Mutating a minibinder against bacterial transaldolase

The starting design is an 80-residue minibinder, and its target is a bacterial transaldolase sequence, possibly a single domain of the enzyme. All structures here are computed, and every shift in binding is a prediction, not a measurement.

Target sequence: MPSPELDRLWGRGHNITAILTLDQVGAVAQAVRNGPASVVSVFAGRIADTGLDPVPIMSEALDILATAPLAELLWASPREVLNIYQADAIGCHIITATNDIIRKLSLSGKDLADYSLETVQMFYDDADRAGYKL

Starting design: MKFKDAEAKFLIDGREIRRYKISGKSILETIKKIISAAEELLRASSYSSLEVVIDLKNEEDDDKPLVILFNLTKEKNEEE

Modelled complex:
Amino acid sequence: MPSPELDRLWGRGHNITAILTLDQVGAVAQAVRNGPASVVSVFAGRIADTGLDPVPIMSEALDILATAPLAELLWASPREVLNIYQADAIGCHIITATNDIIRKLSLSGKDLADYSLETVQMFYDDADRAGYKL
Amino acid sequence: MKFKDAEAKFLIDGREIRRYKISGKSILETIKKIISAAEELLRASSYSSLEVVIDLKNEEDDDKPLVILFNLTKEKNEEE
Repeated sequence: MPSPELDRLWGRGHNITAILTLDQVGAVAQAVRNGPASVVSVFAGRIADTGLDPVPIMSEALDILATAPLAELLWASPREVLNIYQADAIGCHIITATNDIIRKLSLSGKDLADYSLETVQMFYDDADRAGYKL
Repeated sequence: MKFKDAEAKFLIDGREIRRYKISGKSILETIKKIISAAEELLRASSYSSLEVVIDLKNEEDDDKPLVILFNLTKEKNEEE
């Protein structure tokens, strides 16, 4: 069944992590080119923490990893729901998510005018509970 | 993004304990259904956490499916 997939996804295969640079991706791609199935984890969120747009970097990492056909790219440390859609759009293989991101998925596709109105209603309700007359 | 089906696997210590195939009109609807099922299972069990693997299969094209990984926990100390 899916045992080989589970092995790759959860570290029972070759898992290379803590990658931040494209030079590191290139070195890993060369090292695993003819080797076993591998998951290459790039800390996209930490790249973003330095002020760089991770999307072009992750897209280029995919191009580099194409030379190692058994290697899959993992988007690590996503900060926003948007990162899930970005990973999908560039063809990234795997993304991890935290509980905070998962909770925010209910906001995905939310109409922004509706969201704005709900936010105003929340302020009204909070003021009412505190005893302010509106 | 176009997809028709998703496959969700629930794991404890790397072992699959449940699998679902779920269809939906959007990634949002599909993921929400999977999360709801995972939360119900975790609440009804003695486990403190559950690993969830969501495989978002594209209906067609040369697109690669996206896999989403997360660890769902019973903790609620961050809700406040």

The binder lays its fourth strand along a target strand, with V67 and L69 making backbone hydrogen bonds to target H93, I95 and A97. Binder L66, I68, L69 and F70 add side-chain packing along this seam. The binder's first helix rests I27, L28, I31, K32 and I35 against target Y85, I102, L105, S106 and S108. Each step mutates the parent sequence, meaning the best design so far.

Step 1. L11->R/L66->W. Binder L11, in the first strand, touches target L6, and L66 sits against target D88, I94 and I95. The pair comes out behind in the prediction and is dropped. R11 moves to target W10, while W66 keeps the leucine's partners and adds target I84, A87, C92 and H93. The pose shifts, so the bulky ring may gain its contacts by displacing the binder, though the arginine could also be responsible.

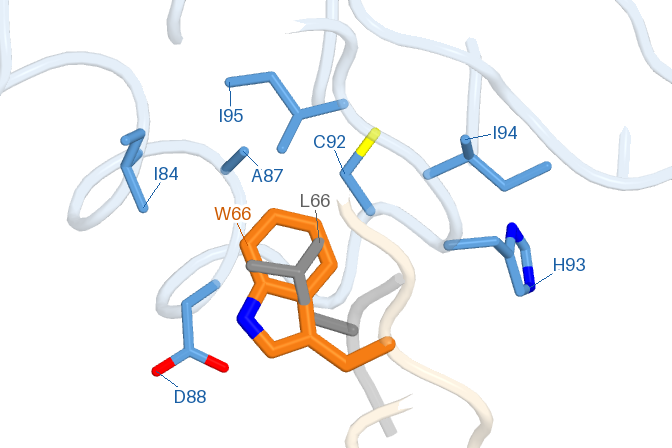
L66->W beside target I84, D88, I94 and I95, with the old side chain in gray, the new one in orange and target residues in blue. Each close-up shows one of several predicted models, with close polar atoms joined by dashes; only those that persist from model to model count as bonds in the text.

Step 2. L66->W/F70->R. L66 has the same partners, and F70, further along the fourth strand, lies on target A97 and I102. The predicted loss is large, and the parent sequence stands. No reliable pose emerges. Putting a charge against nonpolar residues while enlarging another side chain on the same strand plausibly disrupts the seam.

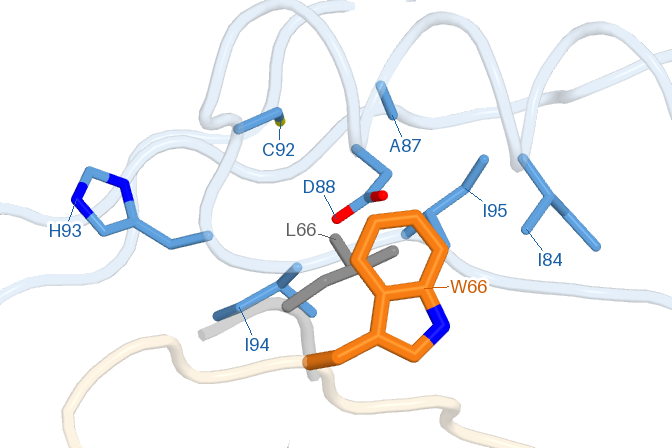
L66->W with target I84, A87, D88, I94 and I95.

Step 3. R19->H. This second-strand arginine has no lasting contact with the target. The mutation is predicted to be tolerated, without benefit, and is not kept. H19 also stays out of the interface, which likely explains the indifference, although binder I31 loses touch with target L105.

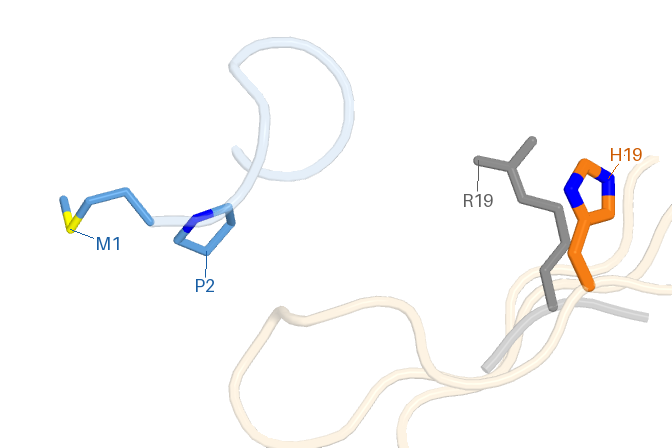
R19->H with target M1 and P2.

Step 4. K32->S/V53->W. Helix residue K32 leans on target S106, while V53, in the third strand, has no stable partner. Predicted binding is about level, so the parent sequence stays. S32 lets go of the target, W53 reaches target L9 and W10, and the pose shifts, with binder I68 leaving target I95. The new packing may merely offset what is lost.

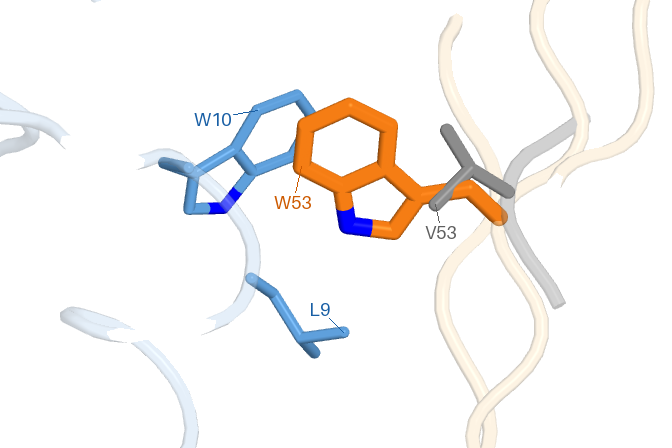
V53->W with target L9 and W10.

Step 5. K9->R/E51->N. Binder K9 forms a salt bridge with target E5, and binder E51 rests on target W10. The modelled interaction hardly changes, and neither mutation is retained. R9 only grazes target L9, and N51 holds no contact. Both original interactions therefore look dispensable.

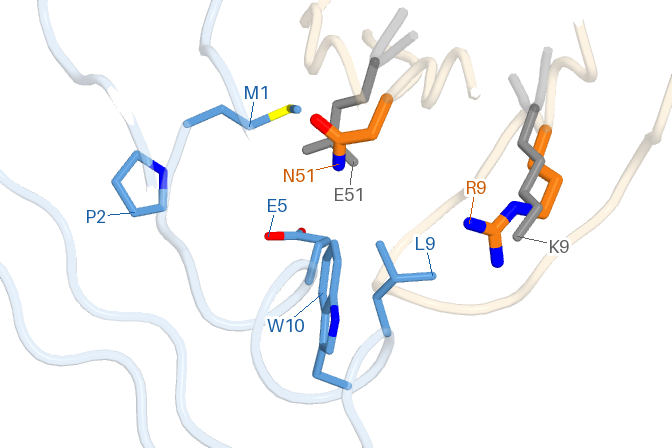
E51->N and K9->R with target E5, L9 and W10.

Step 6. K32->E/V53->L. Again K32 starts on target S106, with V53 free of steady contact. The prediction is essentially a tie, leaving the parent sequence in place. Neither new side chain engages the target, and binder L69 loses target I94. Since serine and glutamate both pass at position 32, the lysine's contact seems to matter little.

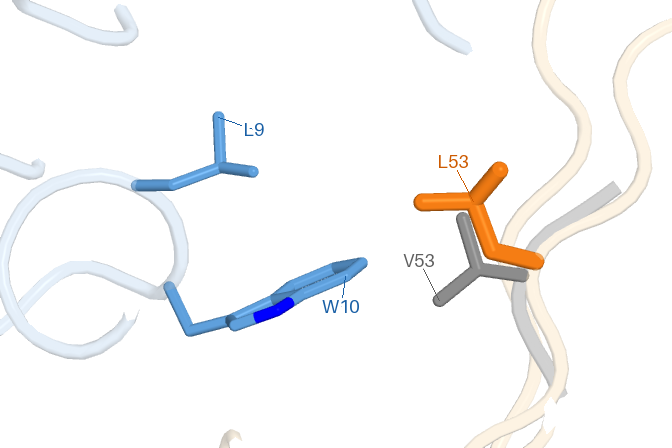
V53->L with target L9 and W10.

Step 7. V67->I/L69->I. Both residues hydrogen-bond to the target backbone; V67 also touches target I94, and L69 touches target W10, I94 and T96. The pair is predicted to be neutral and is set aside. I67 gives up its packing and I69 meets target L9 and I94, but the backbone bonds all survive. Isoleucine suits strands, and the pairing probably counts for more here than exact side-chain shape.

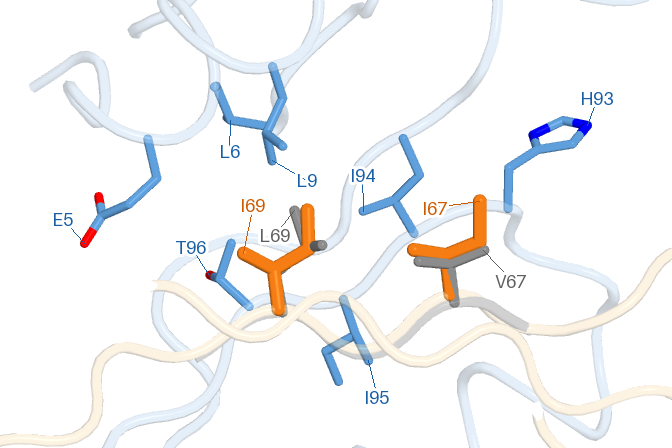
L69->I and V67->I with target L9, H93, I94, I95 and T96.

Step 8. K64->Q/L66->V. Loop residue K64 brushes target G91 and H93, next to where L66 meets target D88, I94 and I95. This combination is predicted to weaken binding and is discarded. The binder cannot be placed with confidence. Valine may be too short to fill the leucine's site, though the glutamine's share is unknown.

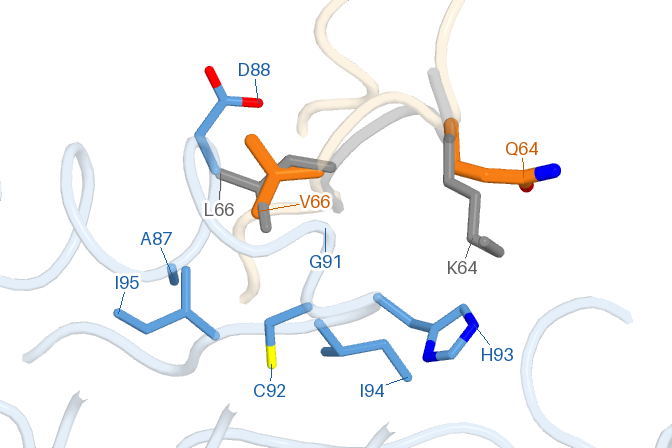
L66->V and K64->Q with target D88, G91, H93, I94 and I95.

Step 9. E75->L. In the loop after the fourth strand, E75 has no consistent target contact. The mutation makes no real difference in the prediction and is not adopted. L75 just reaches target R103, presumably too lightly to count.

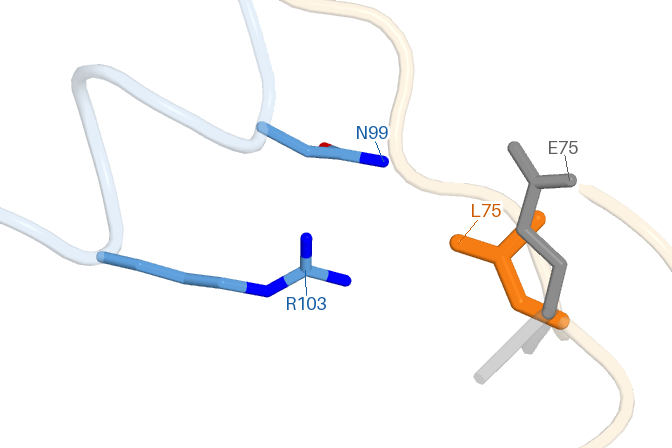
E75->L with target N99 and R103.

Step 10. P65->N/L66->G. P65 skims target C92 and H93, and L66 occupies its site on target D88, I94 and I95. The modelled interaction gets much weaker, so the parent sequence is unchanged. There is no dependable pose to inspect. Glycine removes the packing side chain, and losing proline as well probably loosens the entry into the strand.

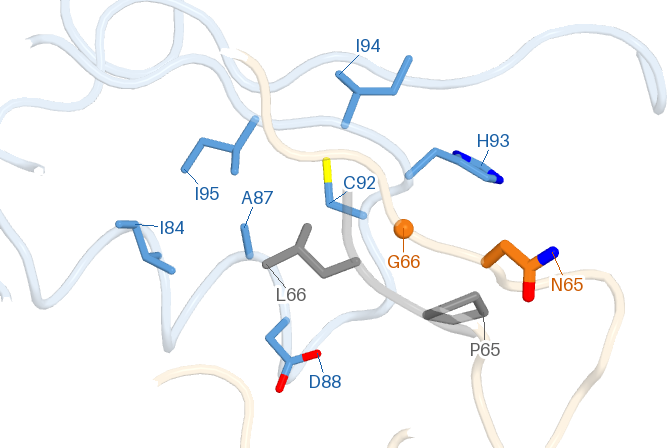
L66->G and P65->N with target D88, C92, H93, I94 and I95.

Step 11. E79->V. E79 lies near the binder's C terminus and makes no steady contact. Predicted binding holds where it was, and the mutation is left out. V79 finds no partner either, as might be expected of a tail away from the interface.

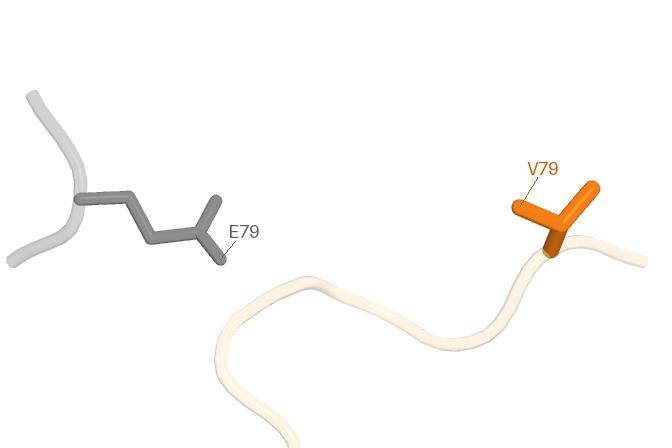
E79->V, with the old binder laid onto the new pose and no target residue near enough to draw.

Step 12. E39->D. E39, in the first helix, has no regular partner on the target. The mutation is predicted to strengthen binding and enters the parent sequence. D39 forms a salt bridge with target R103, and the pose shifts: binder L28 gains target L105, L72 settles against target R103, and T73 adds a backbone hydrogen bond with target N99. The charge is the same, so the shorter side chain probably positions it better and favors a closer fit nearby.

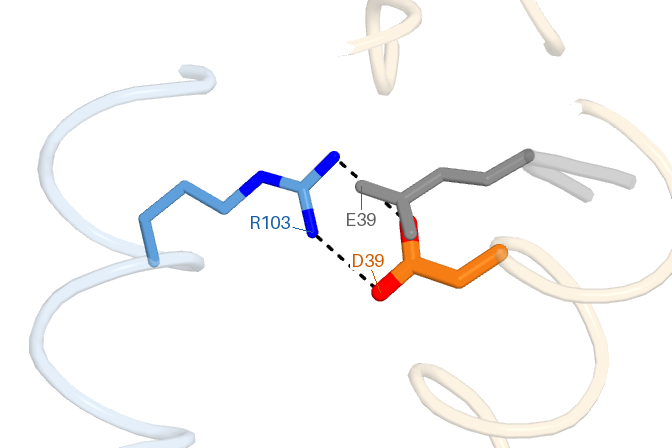
E39->D with target R103.

Step 13. L69->I. In the current parent sequence, L69 contacts target L9, I94 and T96 and bonds to the backbone of target I95 and A97. The prediction shows neither gain nor loss, and leucine stays. I69 touches target W10 and I94 with the backbone bonds intact, again suggesting that either aliphatic shape serves.

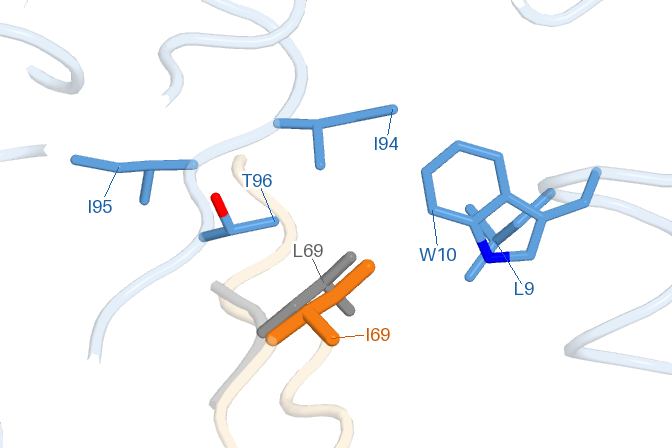
L69->I with target L9, W10, I94, I95 and T96.

Step 14. T73->N/E75->L. T73, in the fourth strand, has backbone hydrogen bonds with target N99 and R103 and a further hydrogen bond to N99. E75 now lies against target R103 and forms a salt bridge with it. The pair comes out ahead in the prediction, and both mutations are carried forward. N73 keeps the backbone bonds and packs against target N99, L75 rests on target R103, and binder V53 picks up target L9. With D39 available to pair with the arginine's charge, leucine may usefully cover its aliphatic stem. E75->L was neutral in step 9, but on a different parent sequence, so neither mutation can take sole credit.

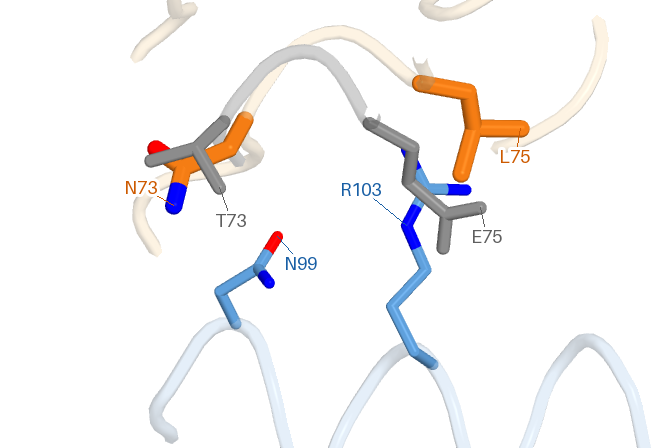
T73->N and E75->L with target N99 and R103.

Step 15. L69->I/N77->G. L69 here meets target W10, I94 and T96 alongside its backbone bonds, while loop residue N77 has no persistent contact. The pair is predicted to be tolerated but no better, and is not taken up. I69 drops target T96, G77 stays clear, and binder N71 gains a backbone hydrogen bond with target N99. The strand pairing persists, which may be why so little changes.

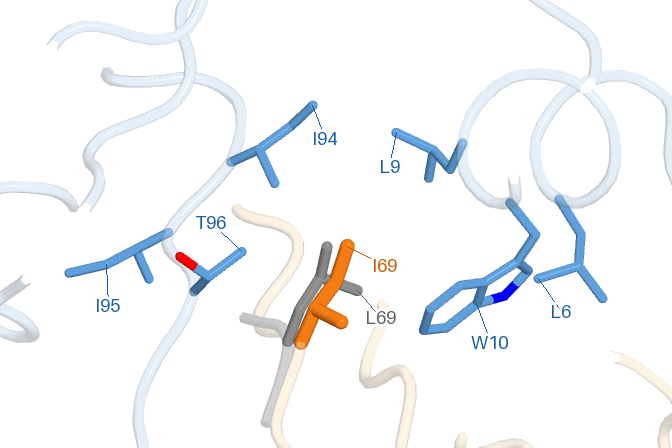
L69->I with target L9, W10, I94, I95 and T96.

Step 16. F3->Y/K64->H. F3, near the binder's N terminus, has no steady contact, and K64 only grazes target G91. The result is a predicted gain, and both mutations join the parent sequence. Y3 lightly touches target D88, H64 packs against target G91, and binder M1 gains contact with target I84 and Y85. A flat ring may sit well on glycine's exposed backbone while tyrosine helps settle the terminus, but their effects are not separated.

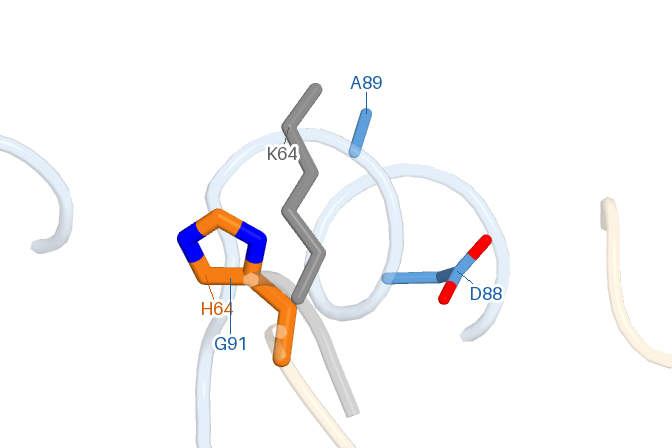
K64->H with target D88, A89 and G91.

The design from step 16 is the best overall. It carries F3->Y/E39->D/K64->H/T73->N/E75->L, has a confidently modelled interface, and is predicted to bind far better than the starting design.

Final design: MKYKDAEAKFLIDGREIRRYKISGKSILETIKKIISAADELLRASSYSSLEVVIDLKNEEDDDHPLVILFNLNKLKNEEE

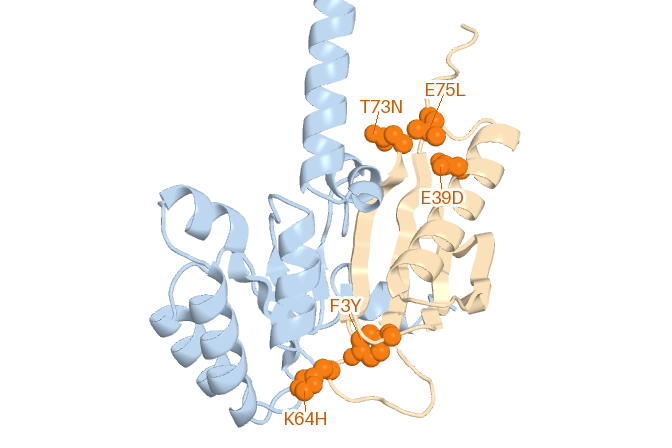
The final complex, with the target in pale blue, the binder in pale orange and side chains that differ from the start as orange spheres.

For this target, the predictions favor a binder strand paired with the backbone of target H93, I95 and A97 and lined with nonpolar side chains: leucine at 66, valine or isoleucine at 67, isoleucine at 68, leucine or isoleucine at 69, and phenylalanine at 70. Binder L28, I31 and I35, none of them varied, supply further hydrophobic packing around target I102 and L105.

The predicted gains lie at the two ends of this strand. Around target N99 and R103, they favor a short acidic side chain at binder position 39, with N73 and L75 together. Near target D88 and G91, they favor Y3 with H64. The substitutions tried at binder positions 9, 19, 32, 51, 53, 77 and 79 bring no net benefit.

The main thing to avoid is disturbing binder L66. Every design with tryptophan, valine or glycine there falls behind in the prediction, although each also carries another mutation. A charge at position 70 and loss of P65 are suspect with the same caveat. Extra contacts alone do not ensure a predicted gain, as the tryptophans at 53 and 66 illustrate.